Q: A lone phenylalanine sits among the leucines and charged residues of a mostly helical site on the target, a PucR C-terminal helix-turn-helix domain-containing protein from Paenibacillus.

The target sequence is: MTDNRFSAVQSELIVILEAIPPESMRLYVDRYLGRLEDAVIGDPDLLLTLETYVSCQGQISELASKLFIHRNTAAYRLMKLERLLNMQLKSTDSLLLLHLVFMFRSILEIRGKEVSLPEVNLSASHYKLSRKV

The starting design, a 70-residue minibinder, is: SEEEDLRLLRRMARRARRGEKPTPEEGPEVFKAILRLLLVMKFGMSDEEADRGLRRFLRRLKREQAEAEQ

The two are predicted to dock like this:
């Protein structure tokens, strides 16, 4: 229901968001995801877990299903993410904020391919999910 | 409403395709429309729920900005 409606406006949304100066988007992404930089190096599934959780509108059962992990494993990763981000990830406000962050990150990755590639942008769009519990 | 937000989004997308940026007066309205559409389309909210959620979210952002200035 929700995914089909959003897909219908995605091209318009991307075009509007691409008008934002990239430095402004970078600061917003760094403010929130920068806290994960060291942790993601040691546990690359954390960022994928967060991005998937946000795409599921905070539904942990759907997250676990999409990542092919047990619900307990998903809950453990989310607890770790809450501590690292200092956020309550069940909050609608946090989910809305992170939706914006991941949209900006995606746009910055596309722009990086046109000019230069920041190393931090490669992990979000091309990360393969291969883990199972 | 969702319909009004979609009309604004589409109008602004056409202008962005021509290389135009929102004016300082337009930027906040476009940003709010985007957030309302996310709340309606991704979170399944009614228009009324999305308006309340948007007001709550903007108050949170304002509070966090004020704390960062101190």
């Amino acid at each position: 229901m929700t995914d089909n409606r959003f897909s219908a406006v995605q091209s318009e949304l991307i075009v509007i968001l691409e008008a934002i100066p990239p430095e402004s988007m970078r600061l917003y992404v760094d403010r929130y995801l920068g806290r994960l930089e060291d942790a993601v190096i040691g546990d690359p599934d954390l960022l994928l877990t967060l991005e998937t959780y946000v795409s599921c509108q905070g539904q942990i059962s759907e997250l676990a299903s999409k990542l092919f992990i047990h619900r307990n494993t998903a809950a453990y990763r989310l607890m770790k993410l809450e501590r690292l981000l200092n956020m309550q990830l069940k909050s609608t406000d946090s989910l809305l904020l992170l939706h914006l962050v991941f949209m900006f990150r995606s746009i910055l990755e596309i722009r990086g391919k046109e000019v230069s590639l920041p190393e931090v942008n490669l992990s979000a769009s091309h990360y393969k999910l291969s883990r199972k519990v | 409403s969702e319909e009004e937000d979609l009309r604004l989004l589409r109008r602004m997308a056409r202008r962005a395709r021509r290389g135009e940026k929102p004016t300082p007066e337009e930027g906040p309205e476009v940003f709010k429309a985007i957030l309302r559409l996310l709340l309606v389309m991704k979170f399944g909210m009614s228009d009324e729920e999305a308006d309340r959620g948007l007001r709550r979210f903007l108050r949170r952002l304002k509070r966090e900005q004020a704390e960062a200035e101190q």

Where does the evidence come from?

A: Every structure and outcome here is computed, not measured. Each mutant is built on the running best and compared with it.

Q: The binder's E64, in helix 3, only grazes target Y32. Is E64D a predicted gain or loss?

A: Seemingly a large gain, and it becomes the running best. D64 hydrogen-bonds to Y32 and rests against it. The shorter side chain probably places its carboxylate better.

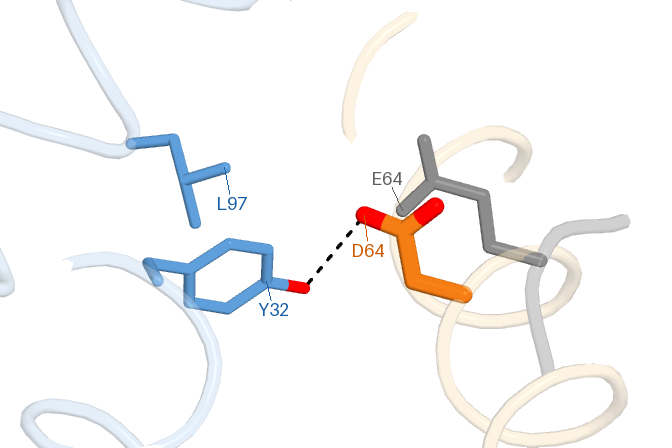
E64D near target Y32 and L97, with the old side chain gray, the new one orange and target residues blue. Throughout, dashed lines are the polar contacts of just the one model drawn; the text follows the consensus of the predictions, so the two can differ.

Q: K42, in helix 2, lies against target F6, Q57 and H99. How does K42E alter the interaction?

A: The predicted interaction is diminished. E42 keeps F6 and hydrogen-bonds to Q57 but loses H99. An acid may sit poorly near target D3.

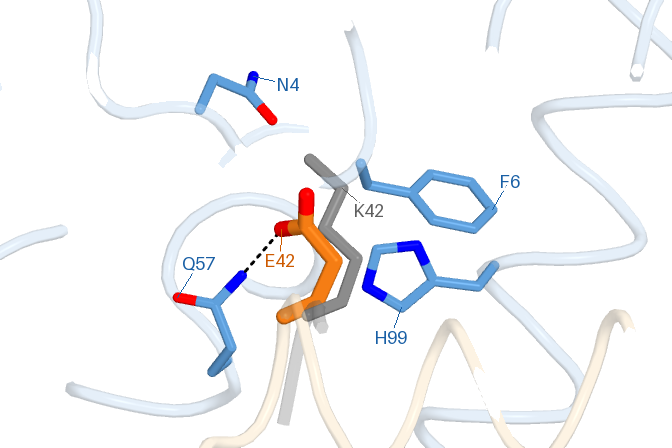
K42E with target N4, F6, Q57 and H99.

Q: M41 touches target R5, F6 and V9. Would M41K strengthen the modelled grip?

A: No, it weakens it greatly. No reliable pose emerges, perhaps because lysine brings positive charge to a greasy patch beside R5.

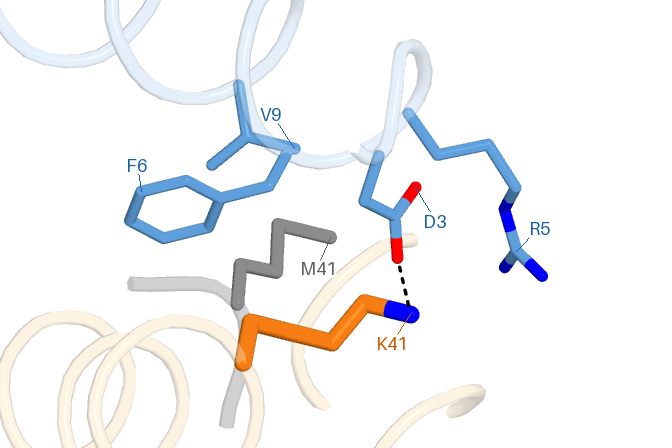
M41K with target D3, R5, F6 and V9.

Q: E2 forms a salt bridge with target R5, while L61 skims target Y28, Y32 and L97. Is E2W/L61Y predicted to bind more strongly?

A: No, far more weakly. Y61 settles against Y28, but W2 finds no lasting partner. The lost bridge may contribute, though the edits cannot be separated.

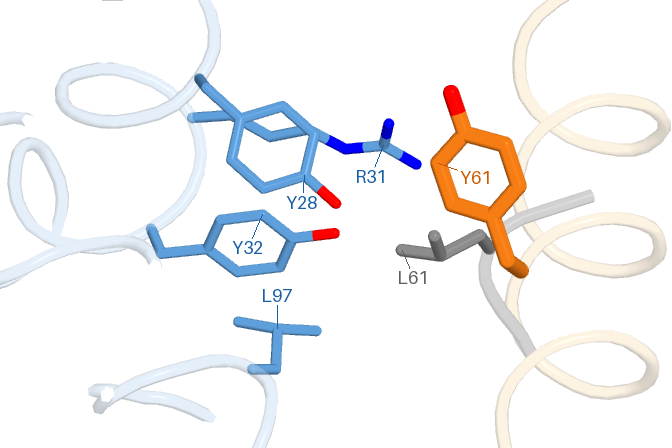
L61Y with target Y28, R31, Y32 and L97.

Q: A13, in helix 1, sits against target E12 and I16. Does A13V make a weaker or stronger partner?

A: Much weaker, by prediction. Valine keeps both contacts, but the binder's A16 and R17 lose target V15. Its branching may push the helix away.

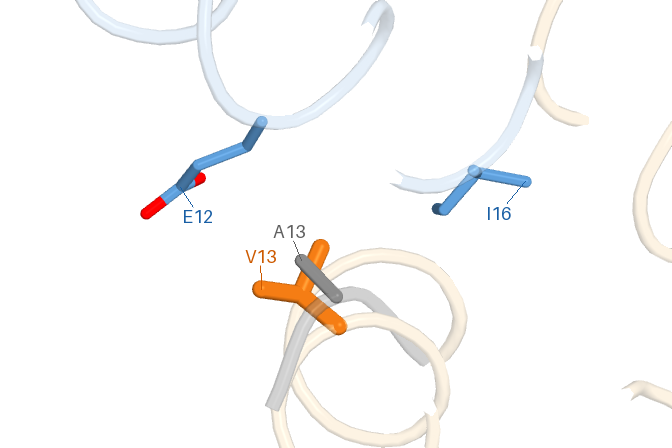
A13V with target E12 and I16.

Q: F43 rests on target L95 and L96. Does F43R hold on more tightly in the model?

A: Seemingly not; its grip loosens sharply. The binder has no dependable placement, probably because a charged group cannot replace a ring against leucines.

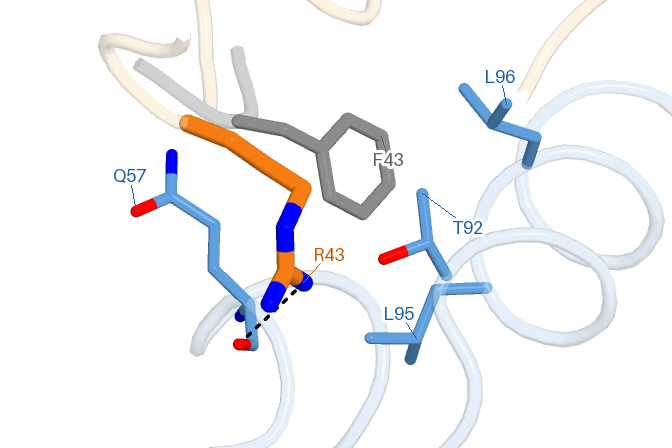
F43R with target Q57, T92, L95 and L96.

Q: L35 meets target L96 and L100. Is L35F a predicted gain or loss?

A: Seemingly a large loss. The ring reaches the same leucines, but the binder's R56 and F57 lose packing on target D93 and L100, respectively. Its bulk may displace helix 3.

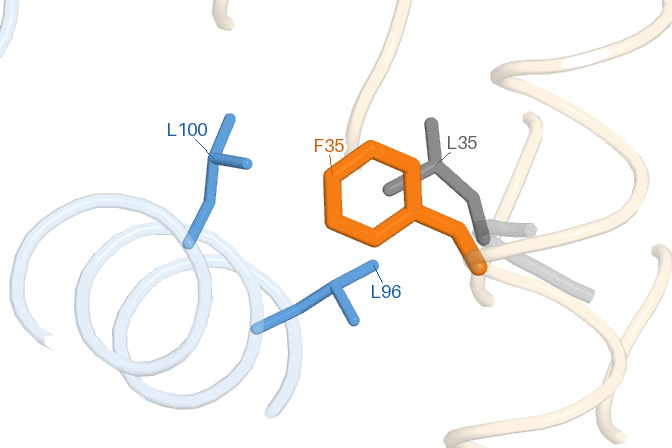
L35F with target L96 and L100.

Q: A13 touches target E12 and I16, and A68 hardly reaches target R31. How does A13V/A68E alter the interaction?

A: The predicted interaction is greatly diminished. E68 forms a salt bridge with R31, yet helix 1 again loses target V15. Since A13V does similar harm alone, it is the likely cause.

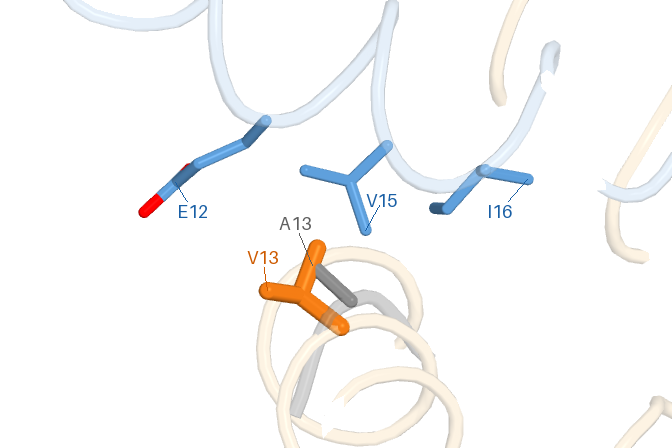
A13V with target E12, V15 and I16.

Q: F57 spans target D93, L96, L97 and L100. Would F57L strengthen the modelled grip?

A: No, it weakens it greatly. Leucine retains only L96 and L97, apparently too small to cover this patch.

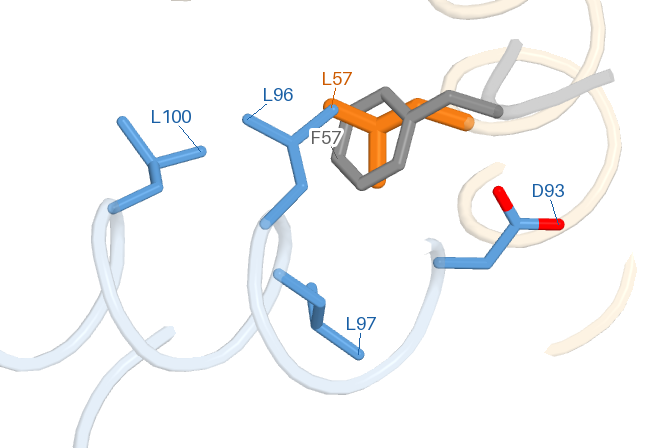
F57L with target D93, L96, L97 and L100.

Q: R60 hydrogen-bonds to target S94. Is R60H predicted to be a stronger binder?

A: No, a far weaker one. Histidine merely brushes target D93 and probably lacks the reach for S94.

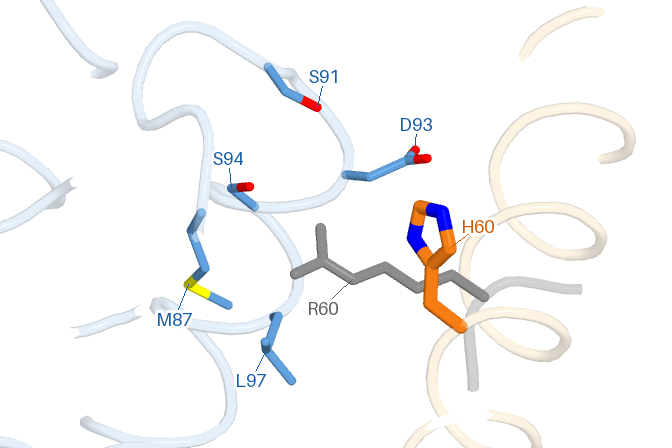
R60H with target M87, S91, D93, S94 and L97.

Q: E2 pairs with target R5. Does E2Q make a weaker or stronger partner?

A: Weaker, the prediction suggests. Glutamine still hydrogen-bonds to R5 and is similar in size, so the missing charge probably matters.

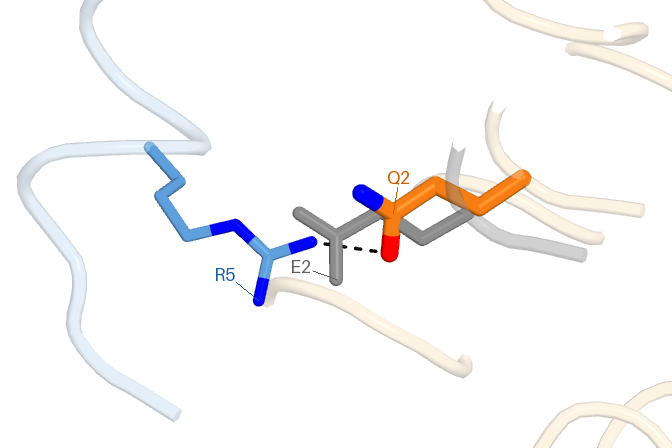
E2Q with target R5.

Q: L9 contacts target V9, E12, L13 and I16, while the loop residue K21 grazes target A19. Does L9M/K21Y hold on more tightly in the model?

A: Seemingly not; its grip loosens. Y21 lies against A19, but M9 misses L13. That gap may matter, though neither edit appears alone.

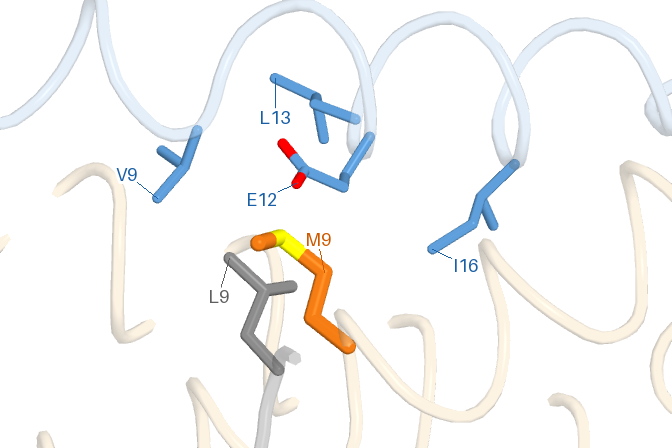
L9M with target V9, E12, L13 and I16.

Q: L9 has those same four contacts, and A16 touches target V15. Is L9V/A16L a predicted gain or loss?

A: Seemingly a gain, and it joins E64D in the running best. The binder's V9 keeps target L13 and I16, while its L16 covers target V15, I16 and A19. Binder V30 and I34 also reach I16. Together the edits may seat the helices better, but neither can take the credit alone.

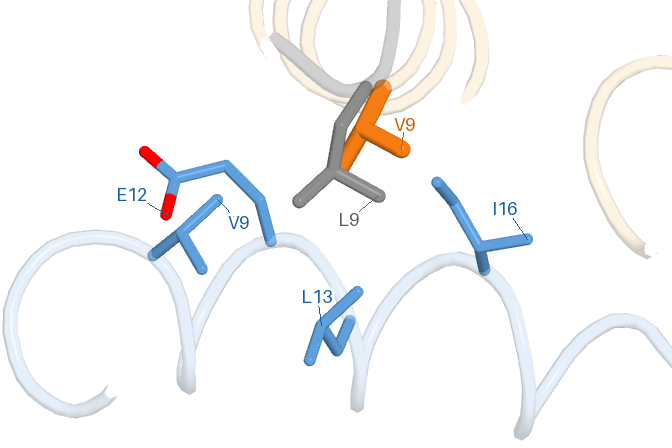
L9V with target V9, E12, L13 and I16.

Q: I34 lies on target L13 and I16, and R56 forms a salt bridge with target D93. How does I34W/R56E alter the interaction?

A: The predicted interaction is greatly diminished. W34 adds target L17, L100 and M103 and hydrogen-bonds to the L13 backbone, but binder L35 and F57 lose L100. E56 scarcely meets D93, which bridges to binder R60 instead. Crowding, charge repulsion or both could be responsible.

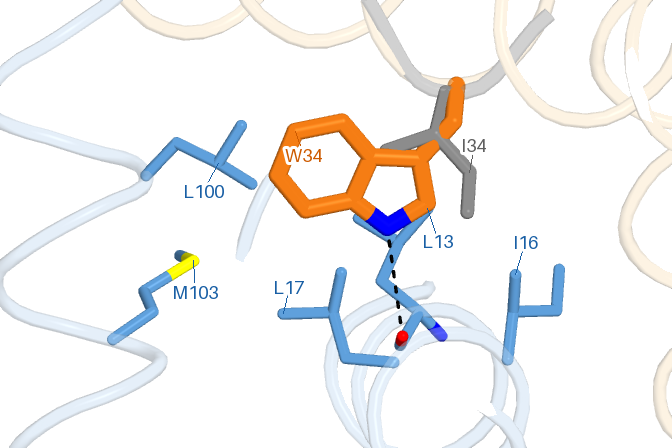
I34W with target L13, I16, L17, L100 and M103.

Q: E2 pairs with target R5, while K42 pairs with target D3 and touches F6 and Q57. Would E2I/K42Q strengthen the modelled grip?

A: No, it weakens it. I2 has no stable contact and Q42 keeps only Q57. Losing both salt bridges is a plausible reason.

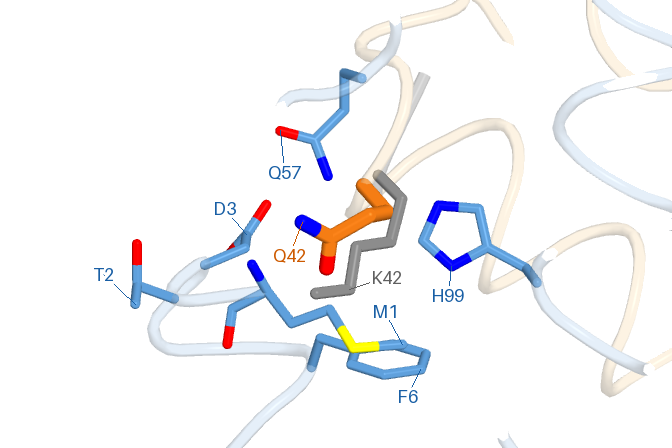
K42Q with target M1, T2, D3, F6, Q57 and H99.

Q: A13 now touches target E12 and V15, and L38 touches target F6 and L96. Is A13N/L38F predicted to be a stronger binder?

A: No, a weaker one. N13 adds target I16 and a hydrogen bond to the E12 backbone, and F38 adds target H99 and M103. Binder R17 and R60 each lose a contact, but the contacts do not clearly explain the decline.

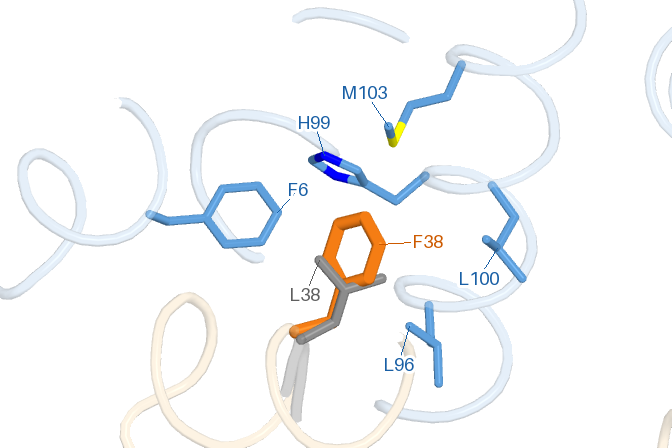
L38F with target F6, L96, H99, L100 and M103.

Q: R60 hydrogen-bonds to target S94 and now leans on L97. Does R60N make a weaker or stronger partner?

A: Weaker, by prediction. Asparagine only skims target D93, and binder D64 loses target Y32. Like histidine, it is probably too short.

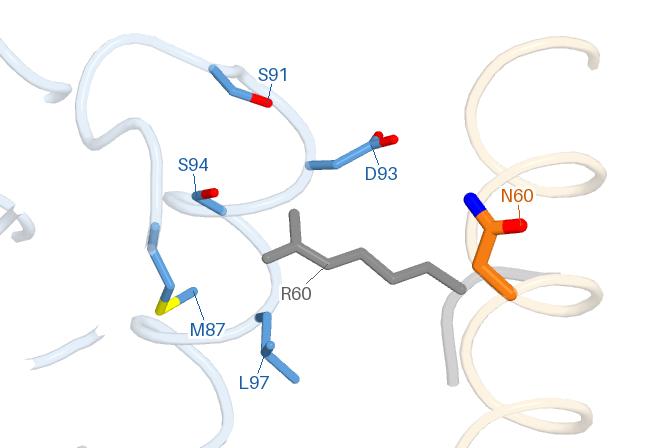
R60N with target M87, S91, D93, S94 and L97.

Q: Which design is best overall?

A: L9V/A16L/E64D, which has a confidently modelled interface and is predicted to bind far better than the start.

Its sequence is: SEEEDLRLVRRMARRLRRGEKPTPEEGPEVFKAILRLLLVMKFGMSDEEADRGLRRFLRRLKRDQAEAEQ

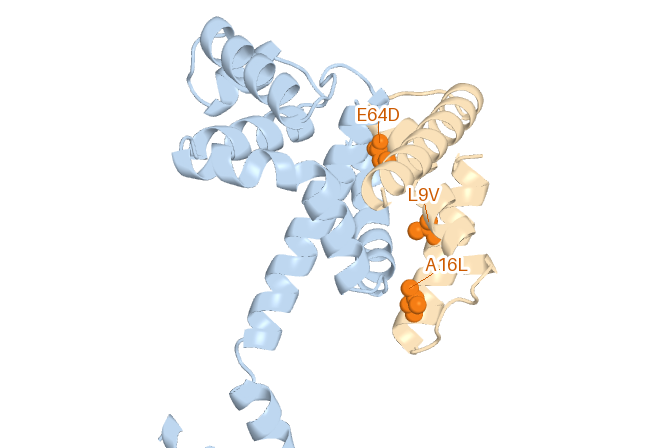
The final complex, with the target pale blue, the binder pale orange and side chains that differ from the start as orange spheres.

Q: What does this target want from a binder?

A: The predictions favor closely fitted hydrophobic side chains. Binder L35, F43 and F57 cover the target's leucine patch at L95, L96, L97 and L100, and M41 lies against target F6. Valine at binder position 9 and leucine at 16, taken together, suit the surface around target I16, with a small alanine at 13.

Around that core, they favor polar groups of matching charge and reach: binder E2 for target R5, K42 for D3, a long R60 for S94 and a short D64 for Y32. R56 pairs with target D93, though no mutant isolates its role.

They disfavor positive charge at binder positions 41 and 43, a ring at 35, valine at 13, and shorter side chains at 57 and 60. Mutants with aromatic rings at 34 or 38 also fare worse, each alongside another edit, so extra contacts alone do not promise better predicted binding.